Nanobody substitutions against a guanylate cyclase domain-containing protein

The target was a guanylate cyclase domain-containing protein from the Terrabacteria group, possibly just one domain of it.

Target sequence: MTDIEASTALLRHLGDRYGDLLNDVRGIVRQAVVQAGGREVDAHADEFFAVFARSGAAIEATVAVQRTLSERAWPDGLDVRVRAGIHSGRPTLTETGYIGMTVHTVARVCSAGHGGQILVSGETKASIEGSLPAGVRFHSLGEHRLRGLTHGETLFQVMAEGLLADFPPLRTLPAR

Its site combined a helical face (Ala9, Leu10, Arg12, His13) with loop residues, chiefly Glu5, Ala6, the stretch from Asp76 to Arg81, and a patch formed by Leu164, Asp166, Phe167 and Pro168. The binder was a nanobody, numbered sequentially rather than by an antibody scheme.

Starting design: EVQLVESGGGLVQAGGSLRLSCVASGITVKYLRVAWYRQPPGNERDWVATIGPLIKKYADSVKGRFTVSRDNAKNTLYLQMNSLEPEDTATYYCWDITNDIWGQGTLVTVSS

Structure prediction before any mutation:
Amino acid sequence: MTDIEASTALLRHLGDRYGDLLNDVRGIVRQAVVQAGGREVDAHADEFFAVFARSGAAIEATVAVQRTLSERAWPDGLDVRVRAGIHSGRPTLTETGYIGMTVHTVARVCSAGHGGQILVSGETKASIEGSLPAGVRFHSLGEHRLRGLTHGETLFQVMAEGLLADFPPLRTLPAR
Amino acid sequence: EVQLVESGGGLVQAGGSLRLSCVASGITVKYLRVAWYRQPPGNERDWVATIGPLIKKYADSVKGRFTVSRDNAKNTLYLQMNSLEPEDTATYYCWDITNDIWGQGTLVTVSS
Repeated sequence: MTDIEASTALLRHLGDRYGDLLNDVRGIVRQAVVQAGGREVDAHADEFFAVFARSGAAIEATVAVQRTLSERAWPDGLDVRVRAGIHSGRPTLTETGYIGMTVHTVARVCSAGHGGQILVSGETKASIEGSLPAGVRFHSLGEHRLRGLTHGETLFQVMAEGLLADFPPLRTLPAR
Repeated sequence: EVQLVESGGGLVQAGGSLRLSCVASGITVKYLRVAWYRQPPGNERDWVATIGPLIKKYADSVKGRFTVSRDNAKNTLYLQMNSLEPEDTATYYCWDITNDIWGQGTLVTVSS
């Protein structure tokens, strides 16, 4: 799952040009998803959902997204960034899309991060079979409380060449 | 409270140099994406330059003359302006894109 960091400020500043920016971001995400063998589920406002058969494919897609966004020329040299969250589980497929705790969890993982950051849940890290994609590492960010979840979630940052590595503290609930 | 305060403006002769500062409080510049804009008298704001953690970008009109930089220890962003021309006369603003916060501006006047 991805969303645009500071989308309201960008909309306010860019006005009519924001629509083109949003379409460009969606196009970049869609291309990365297709290239990694994933499937788009939903794109609503600045949010984008996709599913992958393997967690490694999801990581490859999100690394490609973040690299492409960082290299692209934006209006006024704006450094457009997305937050990215990856979670592994068995969502329920309905006629209107995917539902269930897996979908809520990935949304919370995404919103805990910052623009340019890729977060994965402990479930996603554990689900990697064989090797990670080439040049990818995990950095543990420890256990965090996420809104609407009853247990703490261990979160990891995906590290790769060309990505931002240093971020503020995660946007999670205060410790009890 | 989060604030950005510009300073370093003033009167300078054409061909001269100035360095503007954008001092942040309540927020750490290390992680910021900041854009510099300028508003010439009687005109709309124009984009000047943008600095992020990994990138620096410049408007064509200032490329090669202006540079942006960051000093994390002083929590300050800089706009170094060289080879100033009368058309560079404006009020200069820094904008924190992520938090949507503008400074109050600092006036630069370039005389011929």

All structures were predicted, and every outcome was computed from their interfaces rather than measured. Each round altered the current lead, initially the starting design, and was compared with it.

Round 1 introduced Y31F/R33K/P53I/T98I, and the design ranked better. In CDR1, Phe31 packed on target Asp166, Phe167 and Pro168 as tyrosine had. Lys33 kept arginine's salt bridge to target Glu5 and added one to Asp79, and it no longer packed against the like-charged Arg81, though it stayed nearby. In CDR2, Ile53 lay on target Leu164, whereas proline had touched Arg81. Ile98 in CDR3 stayed on target Glu5. Better charge pairing and hydrophobic packing may both have helped, and all four substitutions entered the current lead.

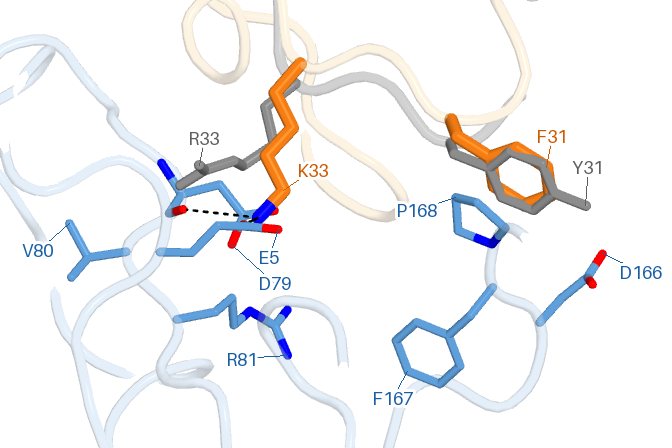
R33K and Y31F near target Glu5, Asp79, Arg81 and Asp166 to Pro168, with old side chains gray, new ones orange and target residues blue. Dashes in these pictures mark polar contacts in a single prediction; a bond that most other predictions lack is treated as absent in the text.

Round 2 tested T50V, which ranked far worse. Thr50 in CDR2 had hydrogen bonded to the backbone of target Asp76 and packed on Gly77; with valine, the binder could not be placed reliably. Valine has nearly the same shape but no hydroxyl, which suggested that the hydrogen bond mattered.

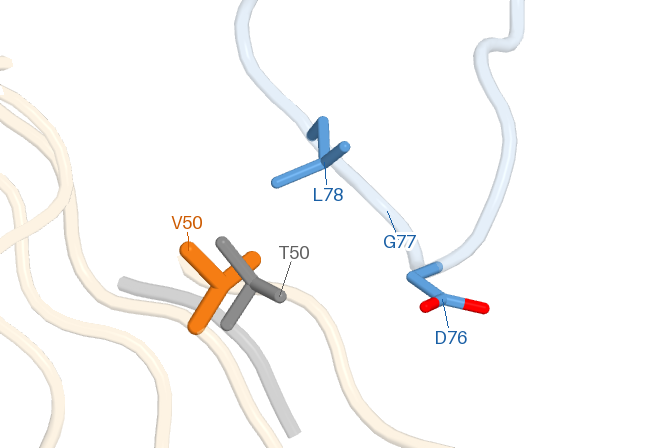
T50V beside target Asp76, Gly77 and Leu78.

With I53H/W95Q in round 3, predicted affinity was much lower, and no dependable binding arrangement emerged. Ile53 had rested on target Leu164, and Trp95 in CDR3 on His13. Both replacements were more polar, so either could have undermined this packing.

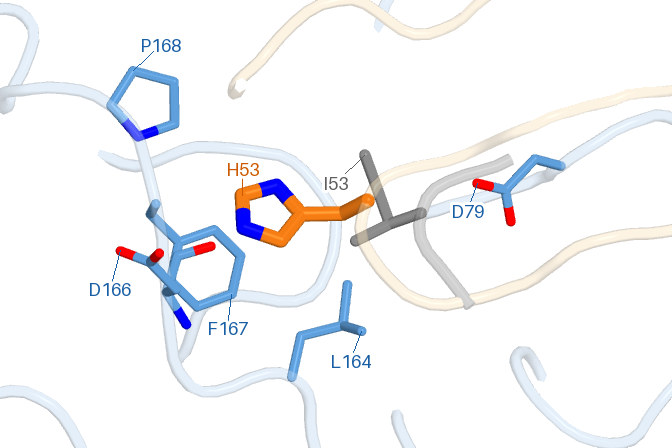
I53H with target Asp79, Leu164 and Asp166 to Pro168.

Round 4 brought I55V/I97L, and predicted affinity was higher. Leu97 in CDR3 packed on target Ala6 and Leu10, where isoleucine had met Leu78. Val55 in CDR2 only brushed target Asp79 and its neighbors, where isoleucine had packed, while the binder's Ile53 gained a backbone hydrogen bond to Asp79. Leucine's different branching plausibly suited the nonpolar spot, although its effect was not isolated. The pair joined the current lead.

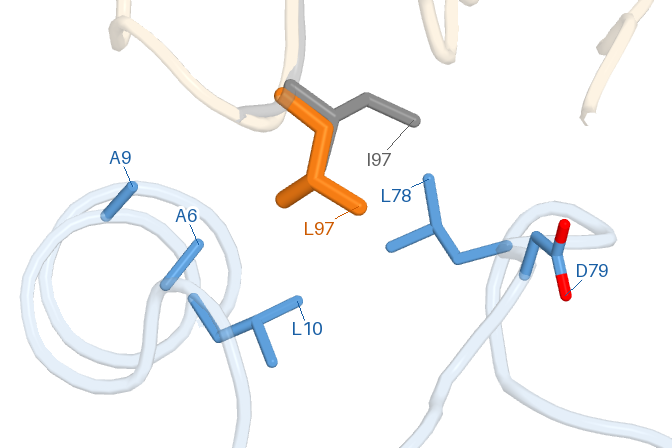
I97L among target Ala6, Ala9, Leu10 and Leu78.

In round 5, F31I/I98L ranked far worse. Ile31 retained target Pro168 but lost the ring's contacts with Asp166 and Phe167, while Leu98 still packed on Glu5. Reduced coverage by the smaller, branched residue at 31 was the likelier cause.

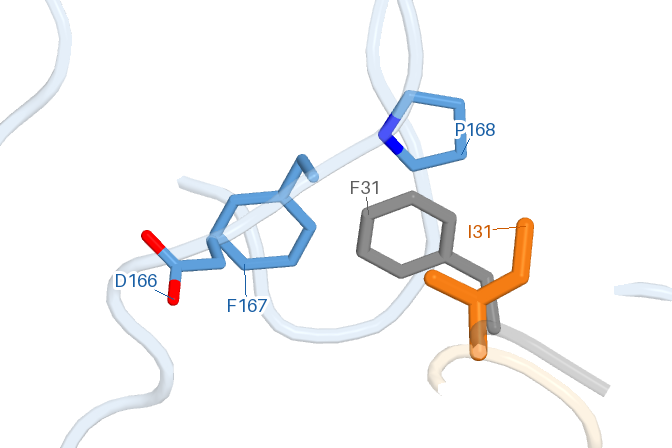
F31I facing target Asp166, Phe167 and Pro168.

L97A, alone in round 6, left predicted affinity much lower. Alanine merely grazed target Ala6 and Ala9 and did not reach Leu10, and the binder's Ile98 came away from Glu5. Leucine apparently both filled this space and steadied its neighbor.

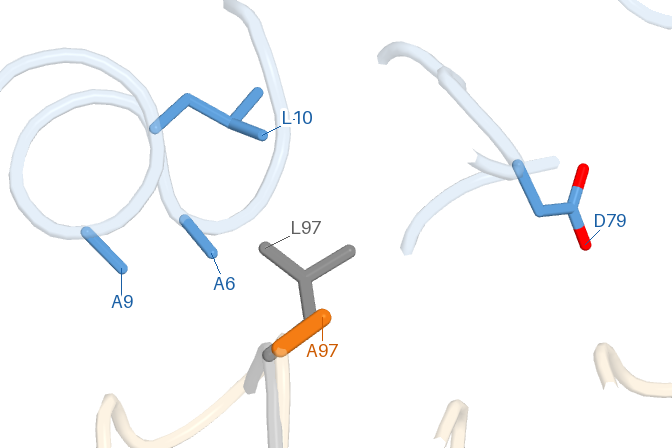
L97A near target Ala6, Ala9 and Leu10.

Round 7 combined F31Y/T50L/I53P/K57I and ranked far worse, with the binder's placement uncertain. Tyr31 and Pro53 had been tolerated in the starting design. Suspicion therefore fell more on Leu50, which lacked the hydroxyl that had bonded to target Asp76, or on replacing Lys57, which had packed on Gly77.

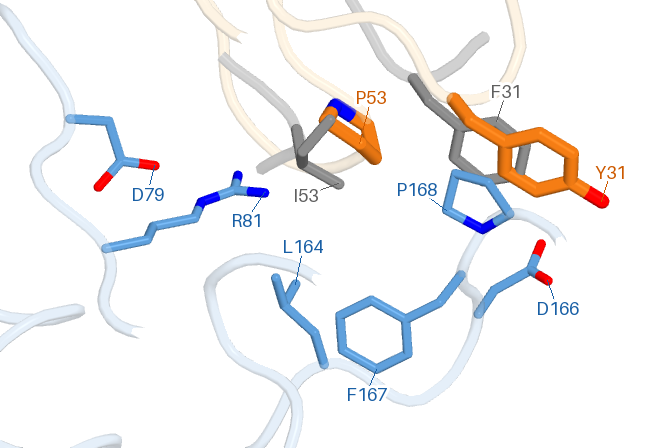
F31Y and I53P with target Asp79, Arg81, Leu164 and Asp166 to Pro168.

F31V/T50S/I53V/W95F followed in round 8 and ranked far worse. No trustworthy complex was predicted. Each substitution shrank a side chain that had touched the target, at Phe167, Gly77, Leu164 and His13 respectively. Serine kept a hydroxyl, but with so much changed, whether it could replace Thr50 remained unknown.

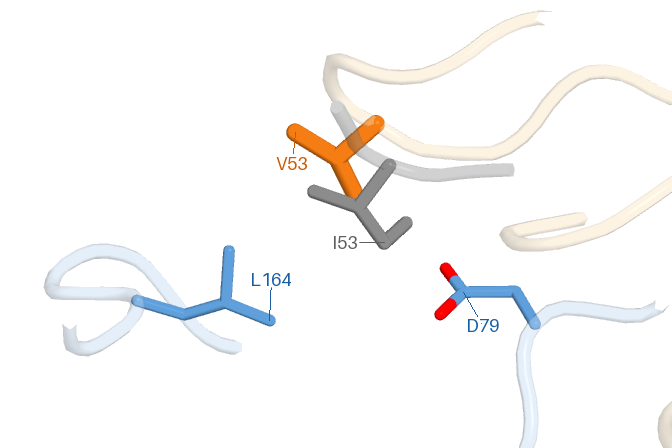
I53V near target Asp79 and Leu164, with the variant laid onto the earlier design's pose.

For L54I/D100S in round 9, predicted affinity was lower. Ile54 in CDR2 packed on target Leu164 just as leucine had. In CDR3, Ser100 gave up aspartate's salt bridge to target Arg12 and most of its contact with Ala9. Losing that charge pair was the more evident explanation.

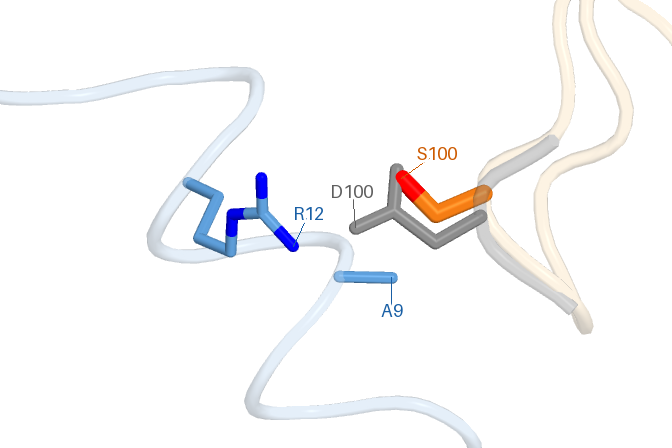
D100S beside target Ala9 and Arg12.

Round 10 tried K30S/F31M/I53L/L97W, which ranked far worse. Ser30 in CDR1 lost lysine's salt bridge to target Asp166, Met31 also left Asp166, and Leu53 scarcely reached Leu164. Trp97 lay on target Leu78 and Asp79 instead of Ala6 and Leu10, perhaps too bulky for leucine's place. The binder's Lys33 also lost its hydrogen bond to the Asp79 backbone, so the losses were too widespread to blame on one substitution.

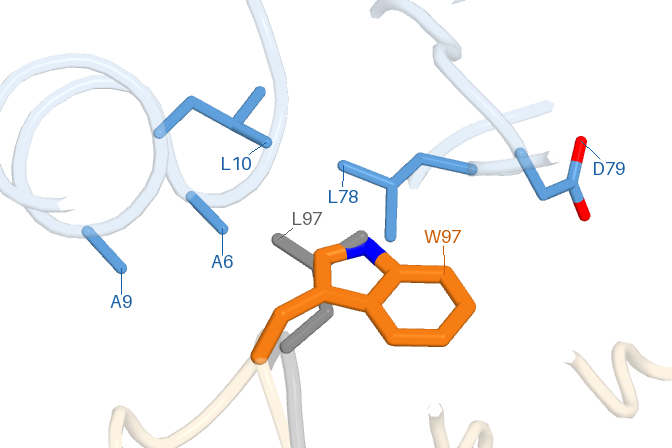
L97W among target Ala6, Leu10, Leu78 and Asp79.

K30P/T50P/G52K/D100N, in round 11, gave much lower predicted affinity and no credible docking. It removed the groups that had paired with target Asp166, Asp76 and Arg12. It also put a long side chain at CDR2 position 52, where glycine had just grazed target Asp79, and added two prolines that could have distorted the backbone.

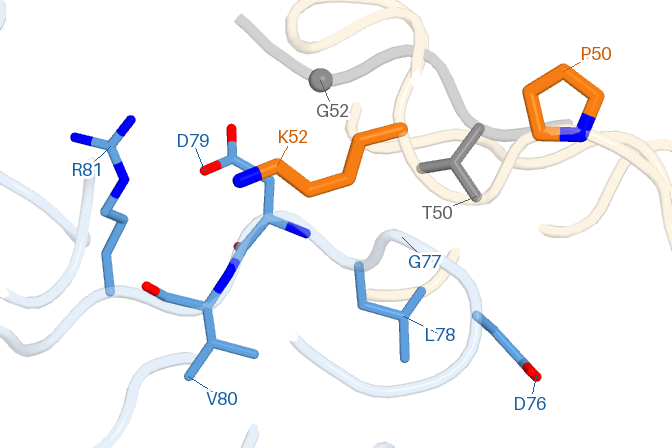
G52K and T50P along target Asp76 to Arg81, with the variant laid onto the earlier design's pose.

Round 12 made the substitution L54G, and the design ranked better. Leucine had packed on target Leu164, whereas glycine made no lasting contact. However, the binder's Ile53 gained a backbone hydrogen bond to target Arg81, and its Trp95 now packed on Leu78 as well. Glycine's small size and flexibility may have let CDR2 settle more favorably. This design became the current lead.

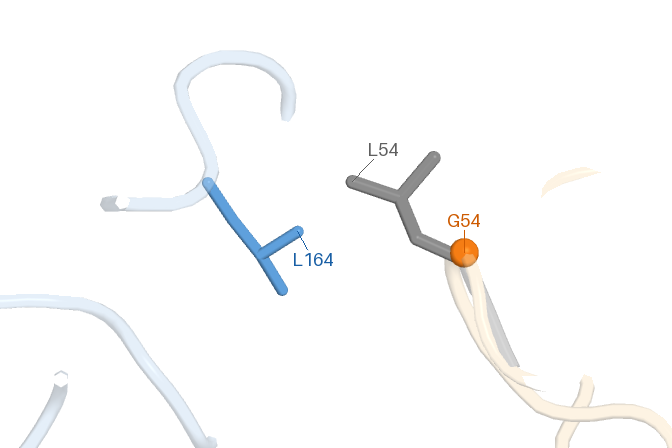
L54G next to target Leu164.

In round 13, A35Y/V55A/L97F/I98H ranked far worse and yielded no convincing complex. Ala35 in CDR1 had lightly touched target Leu78, Leu97 had fitted against Ala6 and Leu10, and Ile98 had lain on Glu5. Rings at these positions may have crowded the interface, while Ala55 shortened a side chain that by then packed on target Asp79.

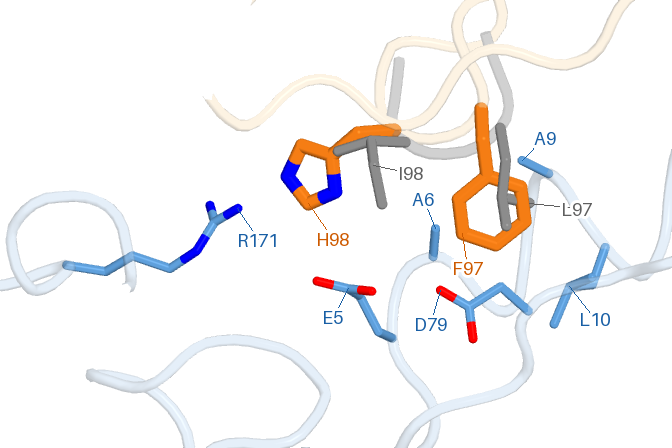
L97F and I98H near target Glu5, Ala6, Ala9 and Leu10.

Round 14 applied F31M/I53L, and predicted affinity was lower. Both new residues kept their predecessors' target partners, including the backbone hydrogen bonds from position 53 to Asp79 and Arg81. The visible loss was the salt bridge between the binder's Lys30 and target Asp166. A flexible methionine may have supported CDR1 less well than a ring, though Leu53 could also have contributed.

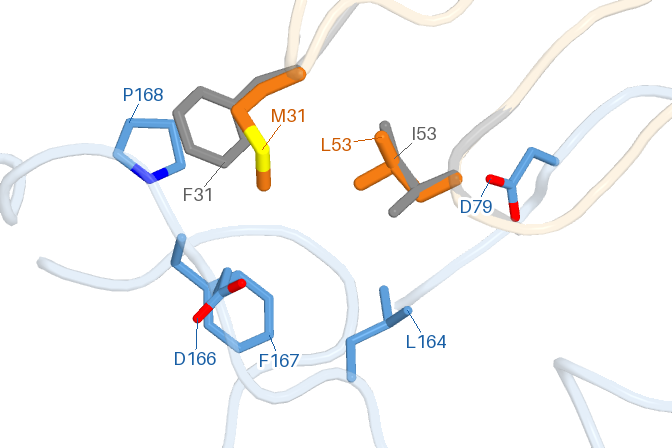
I53L and F31M with target Asp79, Leu164 and Asp166 to Pro168.

F31R/V55P ranked far worse in round 15. Arg31 still packed on target Phe167 and Pro168 and formed a salt bridge with Asp166, but the binder's Lys30 lost its own, so one charge pair merely replaced another. Pro55 lost valine's contact with target Asp79, and the binder's Lys33 lost its hydrogen bond to that residue's backbone. Moving Lys33 away from the like-charged target Arg81 evidently did not compensate.

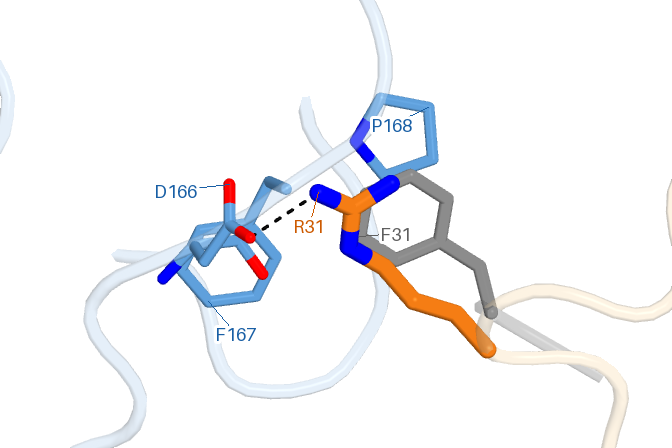
F31R facing target Asp166, Phe167 and Pro168.

Round 16 introduced F31Y/I53P/K56I/I98T, and predicted affinity was much lower. Tyr31 added a hydrogen bond to target Asp166, but Pro53 lacked the backbone bond to Asp79, and Thr98 left Glu5 and only skimmed Ala6. Position 56 in CDR2 had no stable target contact either way. The binder's Lys33 lost both salt bridges, to Glu5 and Asp79, suggesting that its charge pairing depended on the surrounding residues.

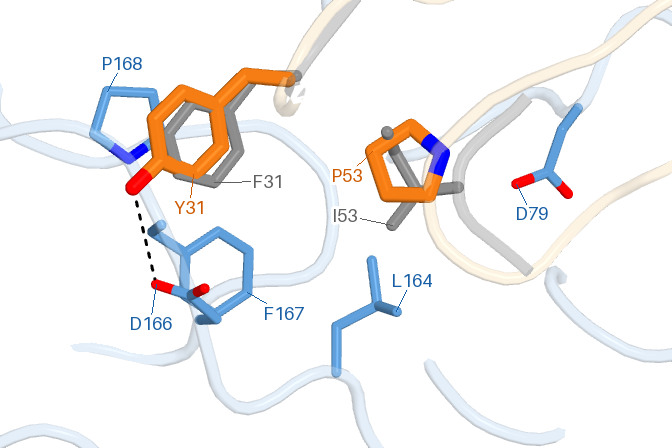
F31Y and I53P with target Asp79, Leu164 and Asp166 to Pro168.

The best design overall came from round 12 and carried Y31F/R33K/P53I/L54G/I55V/I97L/T98I. It ranked far better than the start, and its interface was predicted with confidence.

Final design: EVQLVESGGGLVQAGGSLRLSCVASGITVKFLKVAWYRQPPGNERDWVATIGIGVKKYADSVKGRFTVSRDNAKNTLYLQMNSLEPEDTATYYCWDLINDIWGQGTLVTVSS

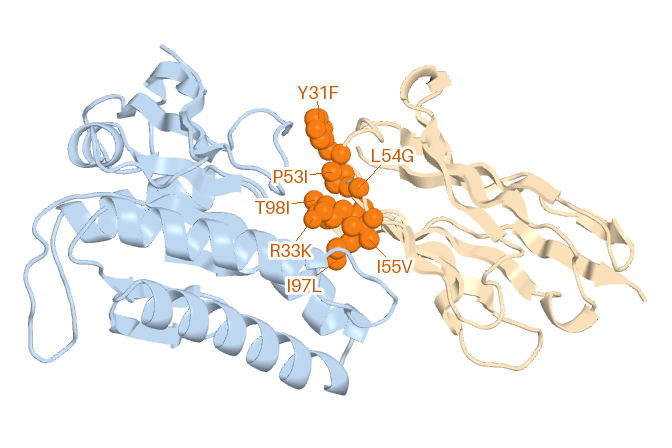
The whole final complex, with the target pale blue, the binder pale orange and side chains that differ from the start as orange spheres.

Against this target, the predictions favored complementary charges: binder Lys30 against Asp166, Lys33 against Glu5 and Asp79, and Asp100 against Arg12. They favored Thr50 for bonding to the target's Asp76 backbone, and a medium-sized aliphatic Leu97 against Ala6 and Leu10. The better designs also placed Phe31 on target Phe167 and Pro168, Ile53 on Leu164, Trp95 on His13 and Ile98 on Glu5, though none of these was tested alone. Position 54 did best as glycine, with no side chain at all. Framework residues Tyr37, Trp47 and Trp102, never varied, completed the interface around target His13, Asp76 and Gly77.

The predictions argued most directly against removing the hydroxyl at 50 or cutting 97 back to alanine. Less certainly, they disfavored rings at 97, nonaromatic residues at 31, and substitutions that gained one polar contact while costing a neighbor its salt bridge.